Target, a tautomerase from Hyphomicrobiales: MPLLKIHTIEGRTSEEISTLLDVLHRAMVDSFGVPEDDRYQILSQHPADHLRALDTGLGFTRTKKFVLVEIVSRPRPRAQKELFYEKACSGLLRACGIGSTDVMFTFVTNSDEDWSFGLGQAQFLTGAL

Starting antibody Fv, with heavy (HC) and light (LC) chains each numbered sequentially: VH: EVQLQQSGAELVRPGALVKLSCKASGFPFKYATLHWVKQRPEQGLEWIGWITLPSGDAIYDPRFRGKASITADTSSNTAYLQLSSLTSEDAAVYYCATDPEGYRNDGGYWGQGTTLTVSA VL: DIQMTQSPSSLFASLGGKVTITCKASQDINNFLAWFQHKPGKGPRLLIHYASTLQPGIPSRFSGSGSGRDYSFSISNLEPEDIATYYCLQYDHYWTFGGGTKLEIK

This is the structural model for those sequences.
Amino acid sequence: MPLLKIHTIEGRTSEEISTLLDVLHRAMVDSFGVPEDDRYQILSQHPADHLRALDTGLGFTRTKKFVLVEIVSRPRPRAQKELFYEKACSGLLRACGIGSTDVMFTFVTNSDEDWSFGLGQAQFLTGAL
Amino acid sequence: EVQLQQSGAELVRPGALVKLSCKASGFPFKYATLHWVKQRPEQGLEWIGWITLPSGDAIYDPRFRGKASITADTSSNTAYLQLSSLTSEDAAVYYCATDPEGYRNDGGYWGQGTTLTVSA
Amino acid sequence: DIQMTQSPSSLFASLGGKVTITCKASQDINNFLAWFQHKPGKGPRLLIHYASTLQPGIPSRFSGSGSGRDYSFSISNLEPEDIATYYCLQYDHYWTFGGGTKLEIK
């Protein structure tokens, strides 16, 4: 049940945004082995002056196509994370024209008790999930 | 209830090919990751690889590339392990395993095992 | 690839006693470490996942601890049904089993 928060620079059309979100969802499903219906995405578009990203000395250049993907999830093994980075970057290049030097990922790890999907209940604790 | 039911014991000749099956029930198979594990007497447990659904992507330990092929059929909820060019080193008990919740991938449930015997 | 070194390879212990088994990983596995019980004729049984979390239905006399590269598993108040081979599994980057520990009770 990951929550994806996606940060972009302004300028994309609604259709381009829809394609970007679909690519990231497909990558998540194929990497984590979660149901297709397990979809929680928040997209935020920022003025260029409000989203600043350098290269941490890695020797590449970011463009206005830059995308930051934040994944809030319970603990996931390294192999799942690495597969997600690979599949997401491949999909973003093919479908969106976004090169991997413009894609950044970060995970925020939490626990069963940190999720309530509705009804005022923690469904991972009740056994519903 | 989660169950992994494996096919029965096999007796095969050297050089032959065999296909083992693992039928799943009680969890959403089409979103699962299924593992195959080999156990020879005195050799412990060896991971062969996994298959991730629905993509059908398989990943193998390097020691089993060219030996093993992992596939699945979502219409029958069955995963398969095919072993080729059989030798006495392939004689073992083979297990399938899964995490039915999907996020841990730690082998929470296992099949009963299939004994493979290779004889002249 | 991640290597797992499990010690000891065999143990003899008394009923009601306590044993400890260790696994060392070749690199940090971030608590993605499971412990299994394996009896002849049956599939392995998951006892502990994420280094220390007990599976539902597993008695509390089974326990796990550790972090980074170094992990431990203990059984207290040993019972006859605990005669088995025990394995650790790292599942951070694919799967790697430890070599196993045969437990016999005298």

All structures and binding changes described here are computational predictions, not experimental observations.

## Variant 1: LC 92

The first mutation is LC Asp92→Glu. Predicted affinity for the target worsens, so the starting design remains the parent sequence. In CDR-L3, Asp92 makes backbone-to-backbone hydrogen bonds with target Arg78 and Ala79. It also rests against Arg78 and hydrogen-bonds to its backbone through the side chain. Glutamate keeps the charge, but its extra methylene may spoil that geometry. The variant has no reliable modelled pose to confirm this.

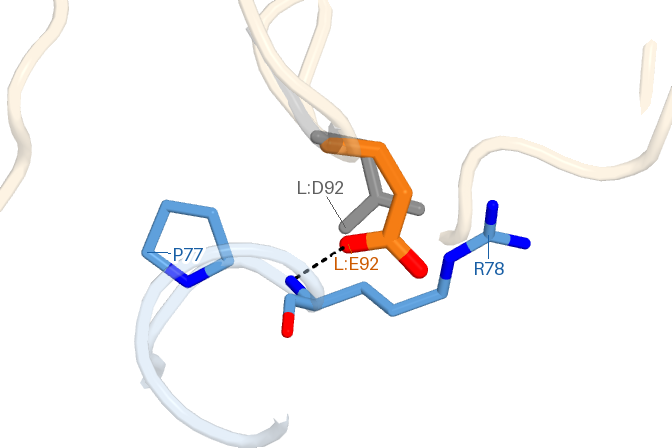
LC Asp92→Glu beside target Pro77 and Arg78, with the old side chain gray, the new one orange and target residues blue. Each close-up shows one of several predicted models, with close polar atoms joined by dashes; the text goes by what most predictions agree on, which may be fewer bonds.

## Variant 2: HC 31, LC 50 and 92

Consider HC Tyr31→Gly + LC Tyr50→Phe + LC Asp92→Tyr. Relative to the parent sequence, computed affinity is sharply lowered. The mutations remove the CDR-H1 ring lying against target Val34, Pro35 and Glu36, take a hydroxyl from CDR-L2 near target Pro75, and replace the aspartate that holds the target's Arg78 backbone. Losing that aspartate is a plausible cost, given variant 1, but the complex is uncertain and the effects cannot be separated.

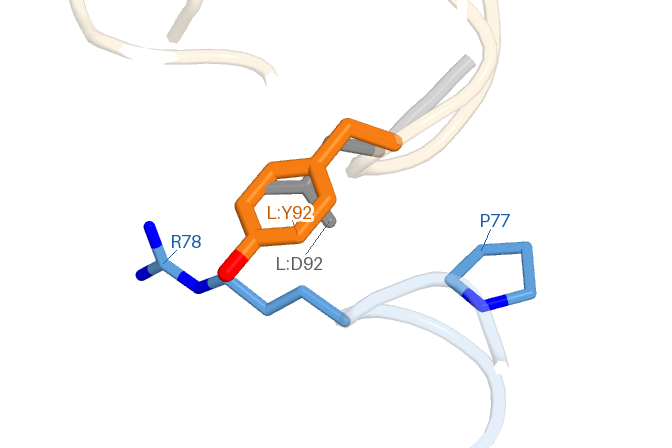
LC Asp92→Tyr with target Pro77 and Arg78.

## Variant 3: LC 94

Against the target, the LC Tyr94→Leu form is predicted to perform far worse than the parent sequence. Tyr94 in CDR-L3 sits against Ala79 on a target helix, and with leucine the antibody cannot be placed confidently. Hydrophobicity alone seems insufficient here; the flat ring or its hydroxyl may be needed.

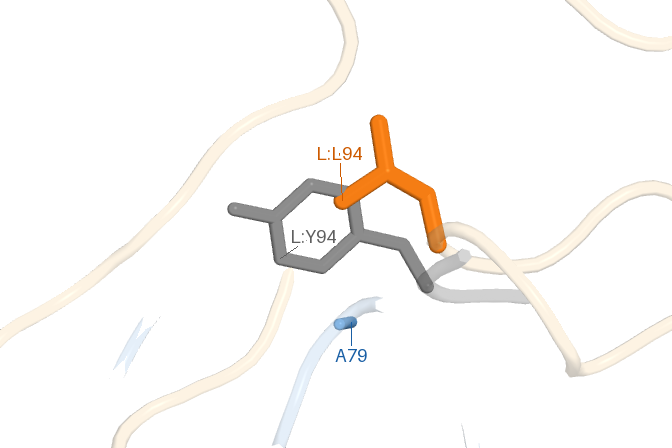
LC Tyr94→Leu with target Ala79.

## Variant 4: HC 31, 55 and 59

The variant assessed here is HC Tyr31→Ser + HC Ser55→Asp + HC Ile59→His, and its modelled binding is stronger than that of the parent sequence. In CDR-H2, Asp55 keeps the serine's contact with target Asp30 and joins HC Asp57 in forming a salt bridge to target Lys87. That attraction may outweigh repulsion from Asp30.

HC Ser31 only grazes target Gly33, Val34 and Pro35, giving up the tyrosine's packing, and HC 59 has no lasting target contact before or after. LC Asp92 also stops packing against target Arg78. No mutation can be credited alone, and all three carry forward.

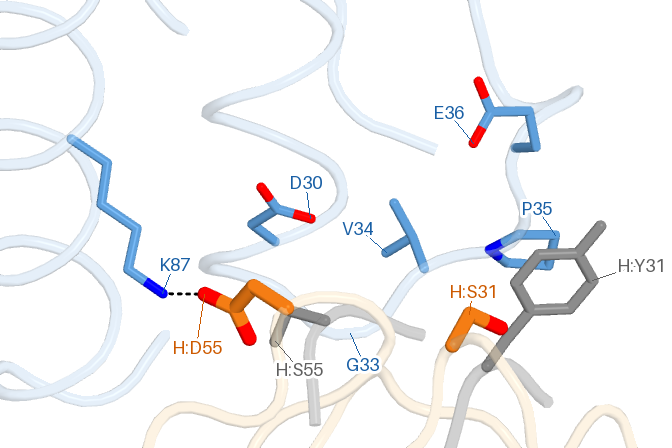
HC Tyr31→Ser + HC Ser55→Asp with target Asp30, Gly33 to Glu36, and Lys87.

## Variant 5: HC 52

If the binder takes on HC Thr52→Tyr, its engagement with the target is expected to be severely impaired. Thr52 in CDR-H2 lightly brushes target Asp30, Leu83 and Lys87. The variant yields no dependable pose, but a reasonable inference is that an aromatic ring is too large for this space.

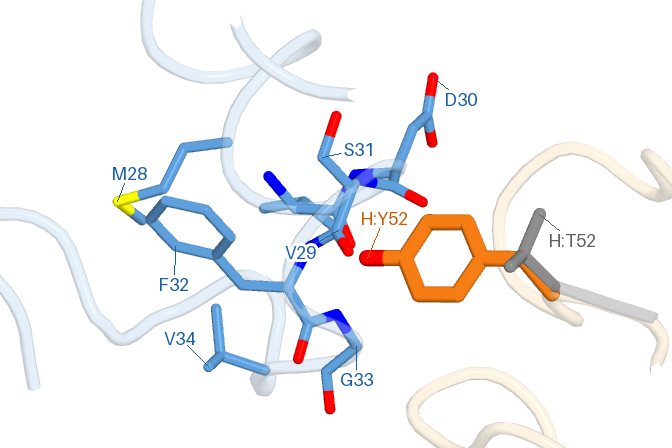
HC Thr52→Tyr laid onto the earlier design's pose, with target Met28 to Val34.

## Variant 6: HC 52

Relative to the parent sequence, HC Thr52→Asn makes the predicted interaction weaker. Asparagine trades the threonine's glancing contacts for a hydrogen bond to the backbone of target Asp30. The new contact does not explain the loss. Fitting a longer polar group here may cost more than the bond returns.

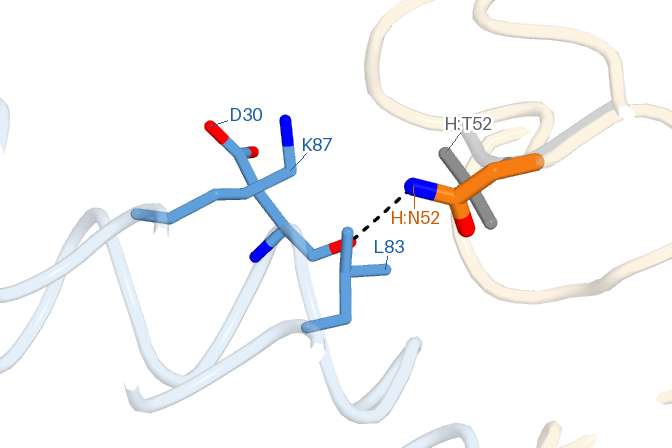
HC Thr52→Asn with target Asp30, Leu83 and Lys87.

## Variant 7: LC 93

Next is LC His93→Tyr. Computed affinity for the target improves, and the mutation is kept. Both CDR-L3 residues lie against target Arg78 and Ala79 and hydrogen-bond to Glu82, though tyrosine lacks the histidine's bond to Arg78. Its larger ring may cover this helix better. Elsewhere, HC Thr52 gains a hydrogen bond to target Lys87 and LC Tyr91 loses its packing with target Pro77, so the cause need not be local.

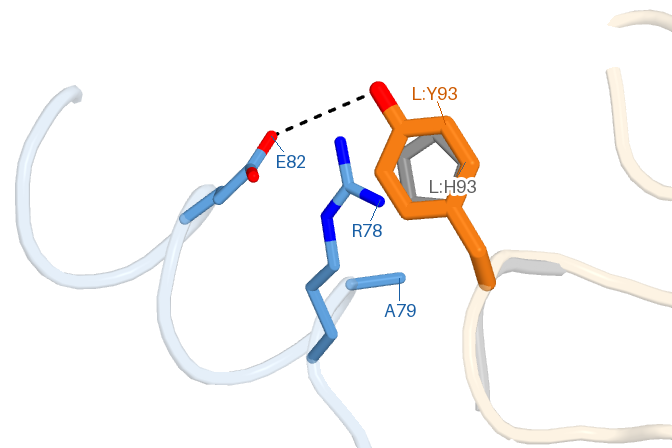
LC His93→Tyr with target Arg78, Ala79 and Glu82.

## Variant 8: HC 52

Consider HC Thr52→Gly. Predicted affinity is raised, and this variant becomes the parent sequence. The hydrogen bond to target Lys87 disappears, and glycine makes no persistent contact of its own. However, HC Ser31 now settles against target Pro35, and HC Pro54 against target Val29. Taken with the tyrosine and asparagine results, this suggests that less bulk at HC 52 lets neighbouring residues seat more closely.

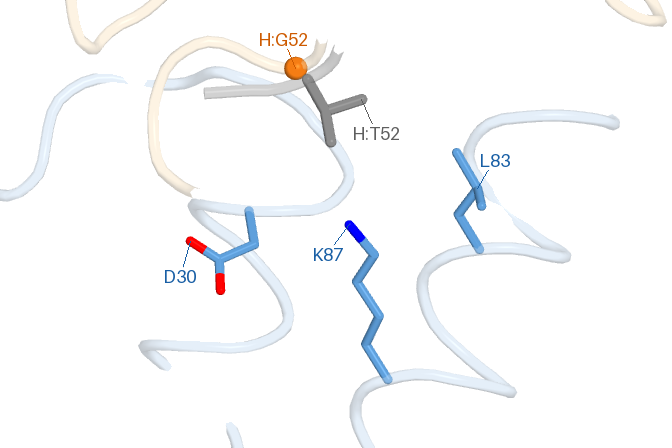
HC Thr52→Gly with target Asp30, Leu83 and Lys87.

## Variant 9: HC 55

In the model, the HC Asp55→His form performs far worse against the target than the parent sequence. Asp55 touches target Asp30 and pairs with Lys87, whereas a mostly neutral histidine cannot supply that salt bridge. No trustworthy pose emerges, but the result suggests that pairing with the lysine matters more than relieving the nearby like charge.

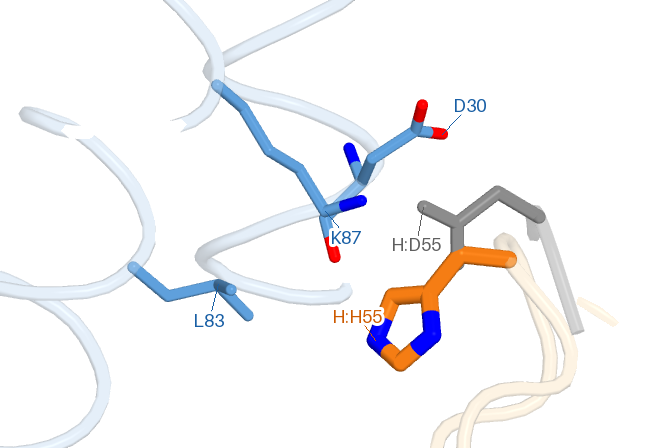
HC Asp55→His with target Asp30, Leu83 and Lys87.

## Variant 10: HC 55 and 57, LC 94

Here the variant is HC Asp55→Leu + HC Asp57→Ser + LC Tyr94→Glu, and its predicted binding is much weaker than that of the parent sequence. Both carboxylates that pair with target Lys87 are removed, and a charge replaces the ring on target Ala79. Either change could be costly. The binding geometry is unresolved, and each mutation's share is unknown.

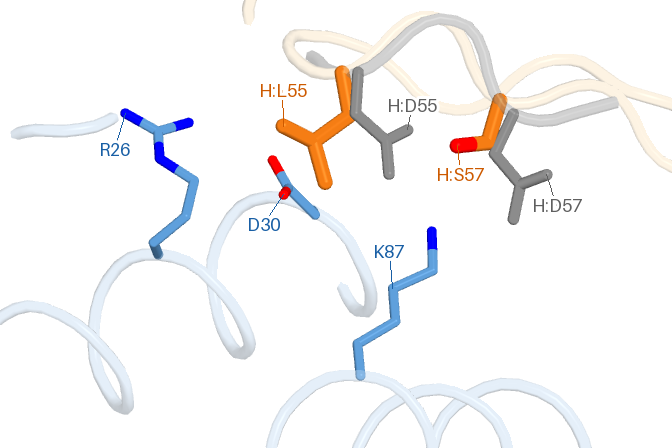
HC Asp55→Leu + HC Asp57→Ser laid onto the earlier design's pose, with target Arg26, Asp30 and Lys87.

## Variant 11: LC 50

If the binder takes on LC Tyr50→Met, its engagement with the target is expected to be preserved. Tyrosine rests on target Pro75, while methionine only skims it. This contact appears dispensable, perhaps because LC Phe32 also covers that proline. The parent sequence keeps tyrosine.

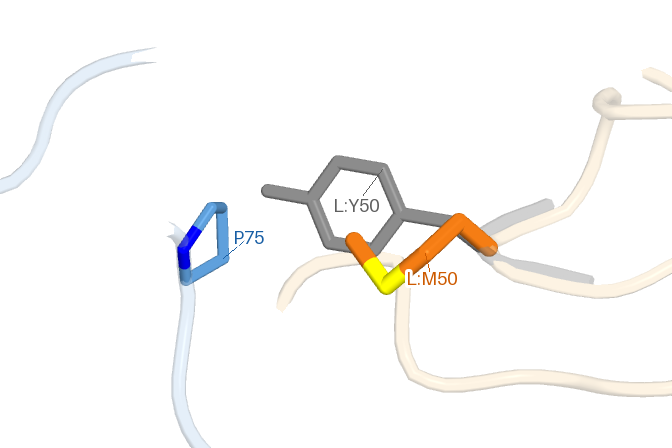
LC Tyr50→Met with target Pro75.

## Variant 12: HC 54

Relative to the parent sequence, HC Pro54→Glu makes the modelled interaction much weaker. Pro54 in CDR-H2 fits against target Val29 and Asp30. Glutamate reaches target Arg26 for a salt bridge, but also brings negative charge close to Asp30 and Glu36. Repulsion, lost packing and a less rigid loop plausibly outweigh the new pairing.

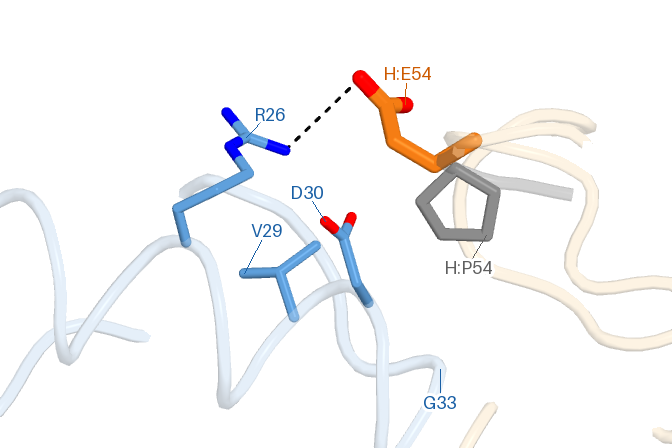
HC Pro54→Glu with target Arg26, Val29, Asp30 and Gly33.

## Variant 13: HC 31 and 54, LC 94

Next is HC Ser31→Met + HC Pro54→Ile + LC Tyr94→Leu. Predicted affinity worsens greatly. In the parent sequence, Ser31 meets target Pro35, Pro54 meets target Val29 and Asp30, and Tyr94 meets target Ala79. The replacements cannot be positioned reliably. LC Tyr94→Leu is damaging alone in variant 3 and could account for the drop, so little can be inferred about the HC mutations.

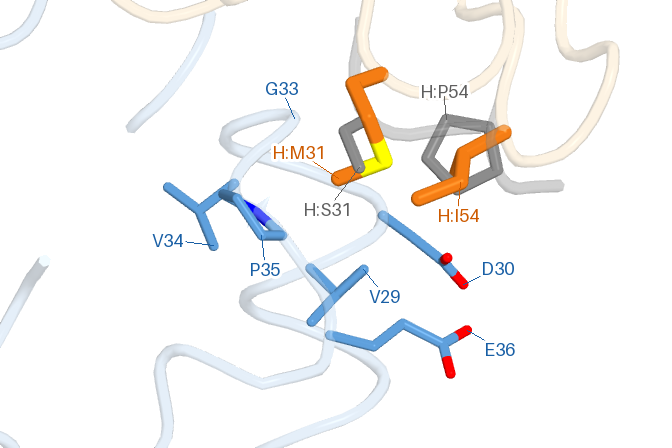
HC Ser31→Met + HC Pro54→Ile with target Val29, Asp30 and Gly33 to Glu36.

## Variant 14: HC 101

Consider HC Glu101→Thr. Computed affinity is neither clearly raised nor lowered, and the parent sequence stands. Glu101 in CDR-H3 leans on target Pro35, whereas threonine makes faint contact with target Pro75, Arg76, Pro77 and Gln80. HC Gly102 also loses its backbone hydrogen bond to Gln80. The contacts do not show why these losses are tolerated.

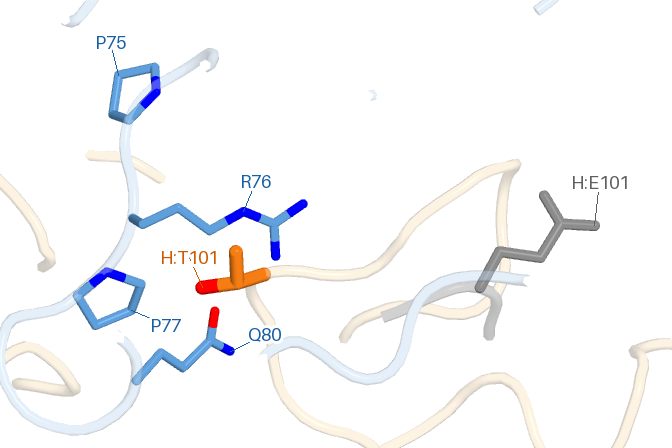
HC Glu101→Thr, with the old binder laid onto the new pose, beside target Pro75, Arg76, Pro77 and Gln80.

## Variant 15: HC 103

Against the target, the HC Tyr103→Trp form is predicted to perform on a par with the parent sequence. Either CDR-H3 ring lies against target Arg74, a common arrangement for aromatics and arginine. The larger ring seems to add nothing and is not carried forward.

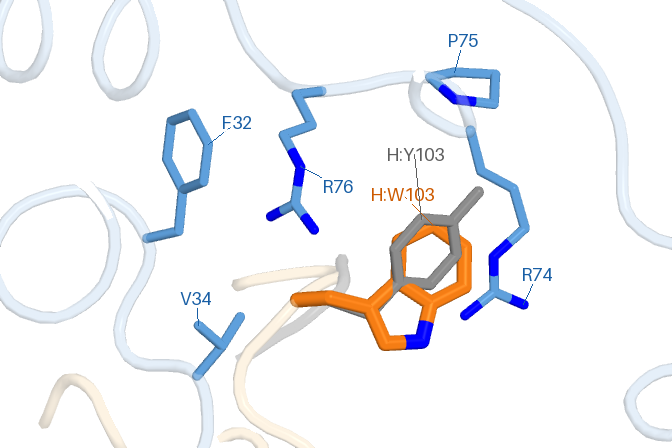
HC Tyr103→Trp with target Phe32, Val34 and Arg74 to Arg76.

## Variant 16: HC 31

The variant assessed here is HC Ser31→Gly, and its modelled binding roughly matches that of the parent sequence, which is retained. Serine's packing against target Pro35 gives way to slight contact with Gly33, Val34 and Pro35, and the hydrogen bond from HC Gly102 to target Gln80 is lost. The serine side chain appears to contribute little.

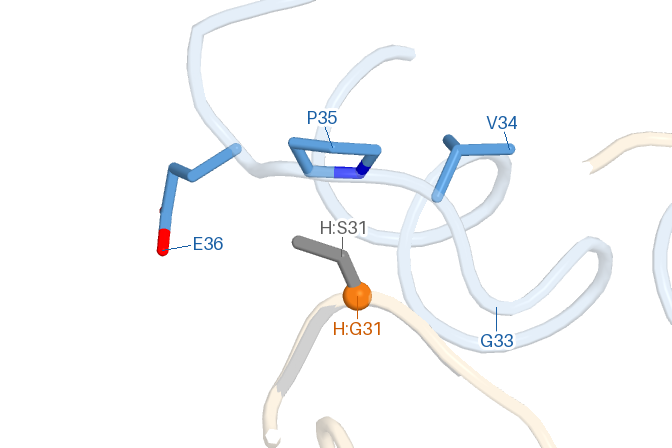
HC Ser31→Gly with target Gly33 to Glu36.

## Resulting design

The best design is variant 8, carrying HC Tyr31→Ser + HC Thr52→Gly + HC Ser55→Asp + HC Ile59→His + LC His93→Tyr. Its predicted binding is far better than that of the starting design, and its interface is modelled with confidence.

Final sequence: VH: EVQLQQSGAELVRPGALVKLSCKASGFPFKSATLHWVKQRPEQGLEWIGWIGLPDGDAHYDPRFRGKASITADTSSNTAYLQLSSLTSEDAAVYYCATDPEGYRNDGGYWGQGTTLTVSA VL: DIQMTQSPSSLFASLGGKVTITCKASQDINNFLAWFQHKPGKGPRLLIHYASTLQPGIPSRFSGSGSGRDYSFSISNLEPEDIATYYCLQYDYYWTFGGGTKLEIK

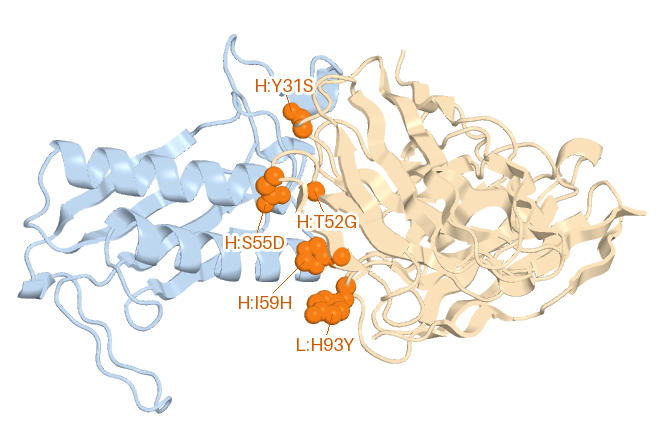
The whole final complex, with the target pale blue, the binder pale orange and side chains that differ from the start as orange spheres.

## What the predictions favor

The predictions favor two main anchors. At target Arg78 and Ala79, CDR-L3 does best with a short, hydrogen-bonding aspartate at LC 92 and tyrosine rings at LC 93 and 94. Around target Val29, Asp30 and Lys87, CDR-H2 does best with glycine at HC 52, proline at HC 54, and aspartates at HC 55 and 57 to pair with the lysine, although HC 57 is never varied alone.

Positions facing the target's loops are more permissive. HC 31 accepts serine or glycine, HC 101 glutamate or threonine, HC 103 tyrosine or tryptophan, and LC 50 tyrosine or methionine.

The predictions argue against lengthening LC Asp92, replacing the ring at LC 94, adding bulk at HC 52, placing an acid at HC 54 and removing the one at HC 55. On this surface, they favor close fit over an extra polar bond that may disturb it.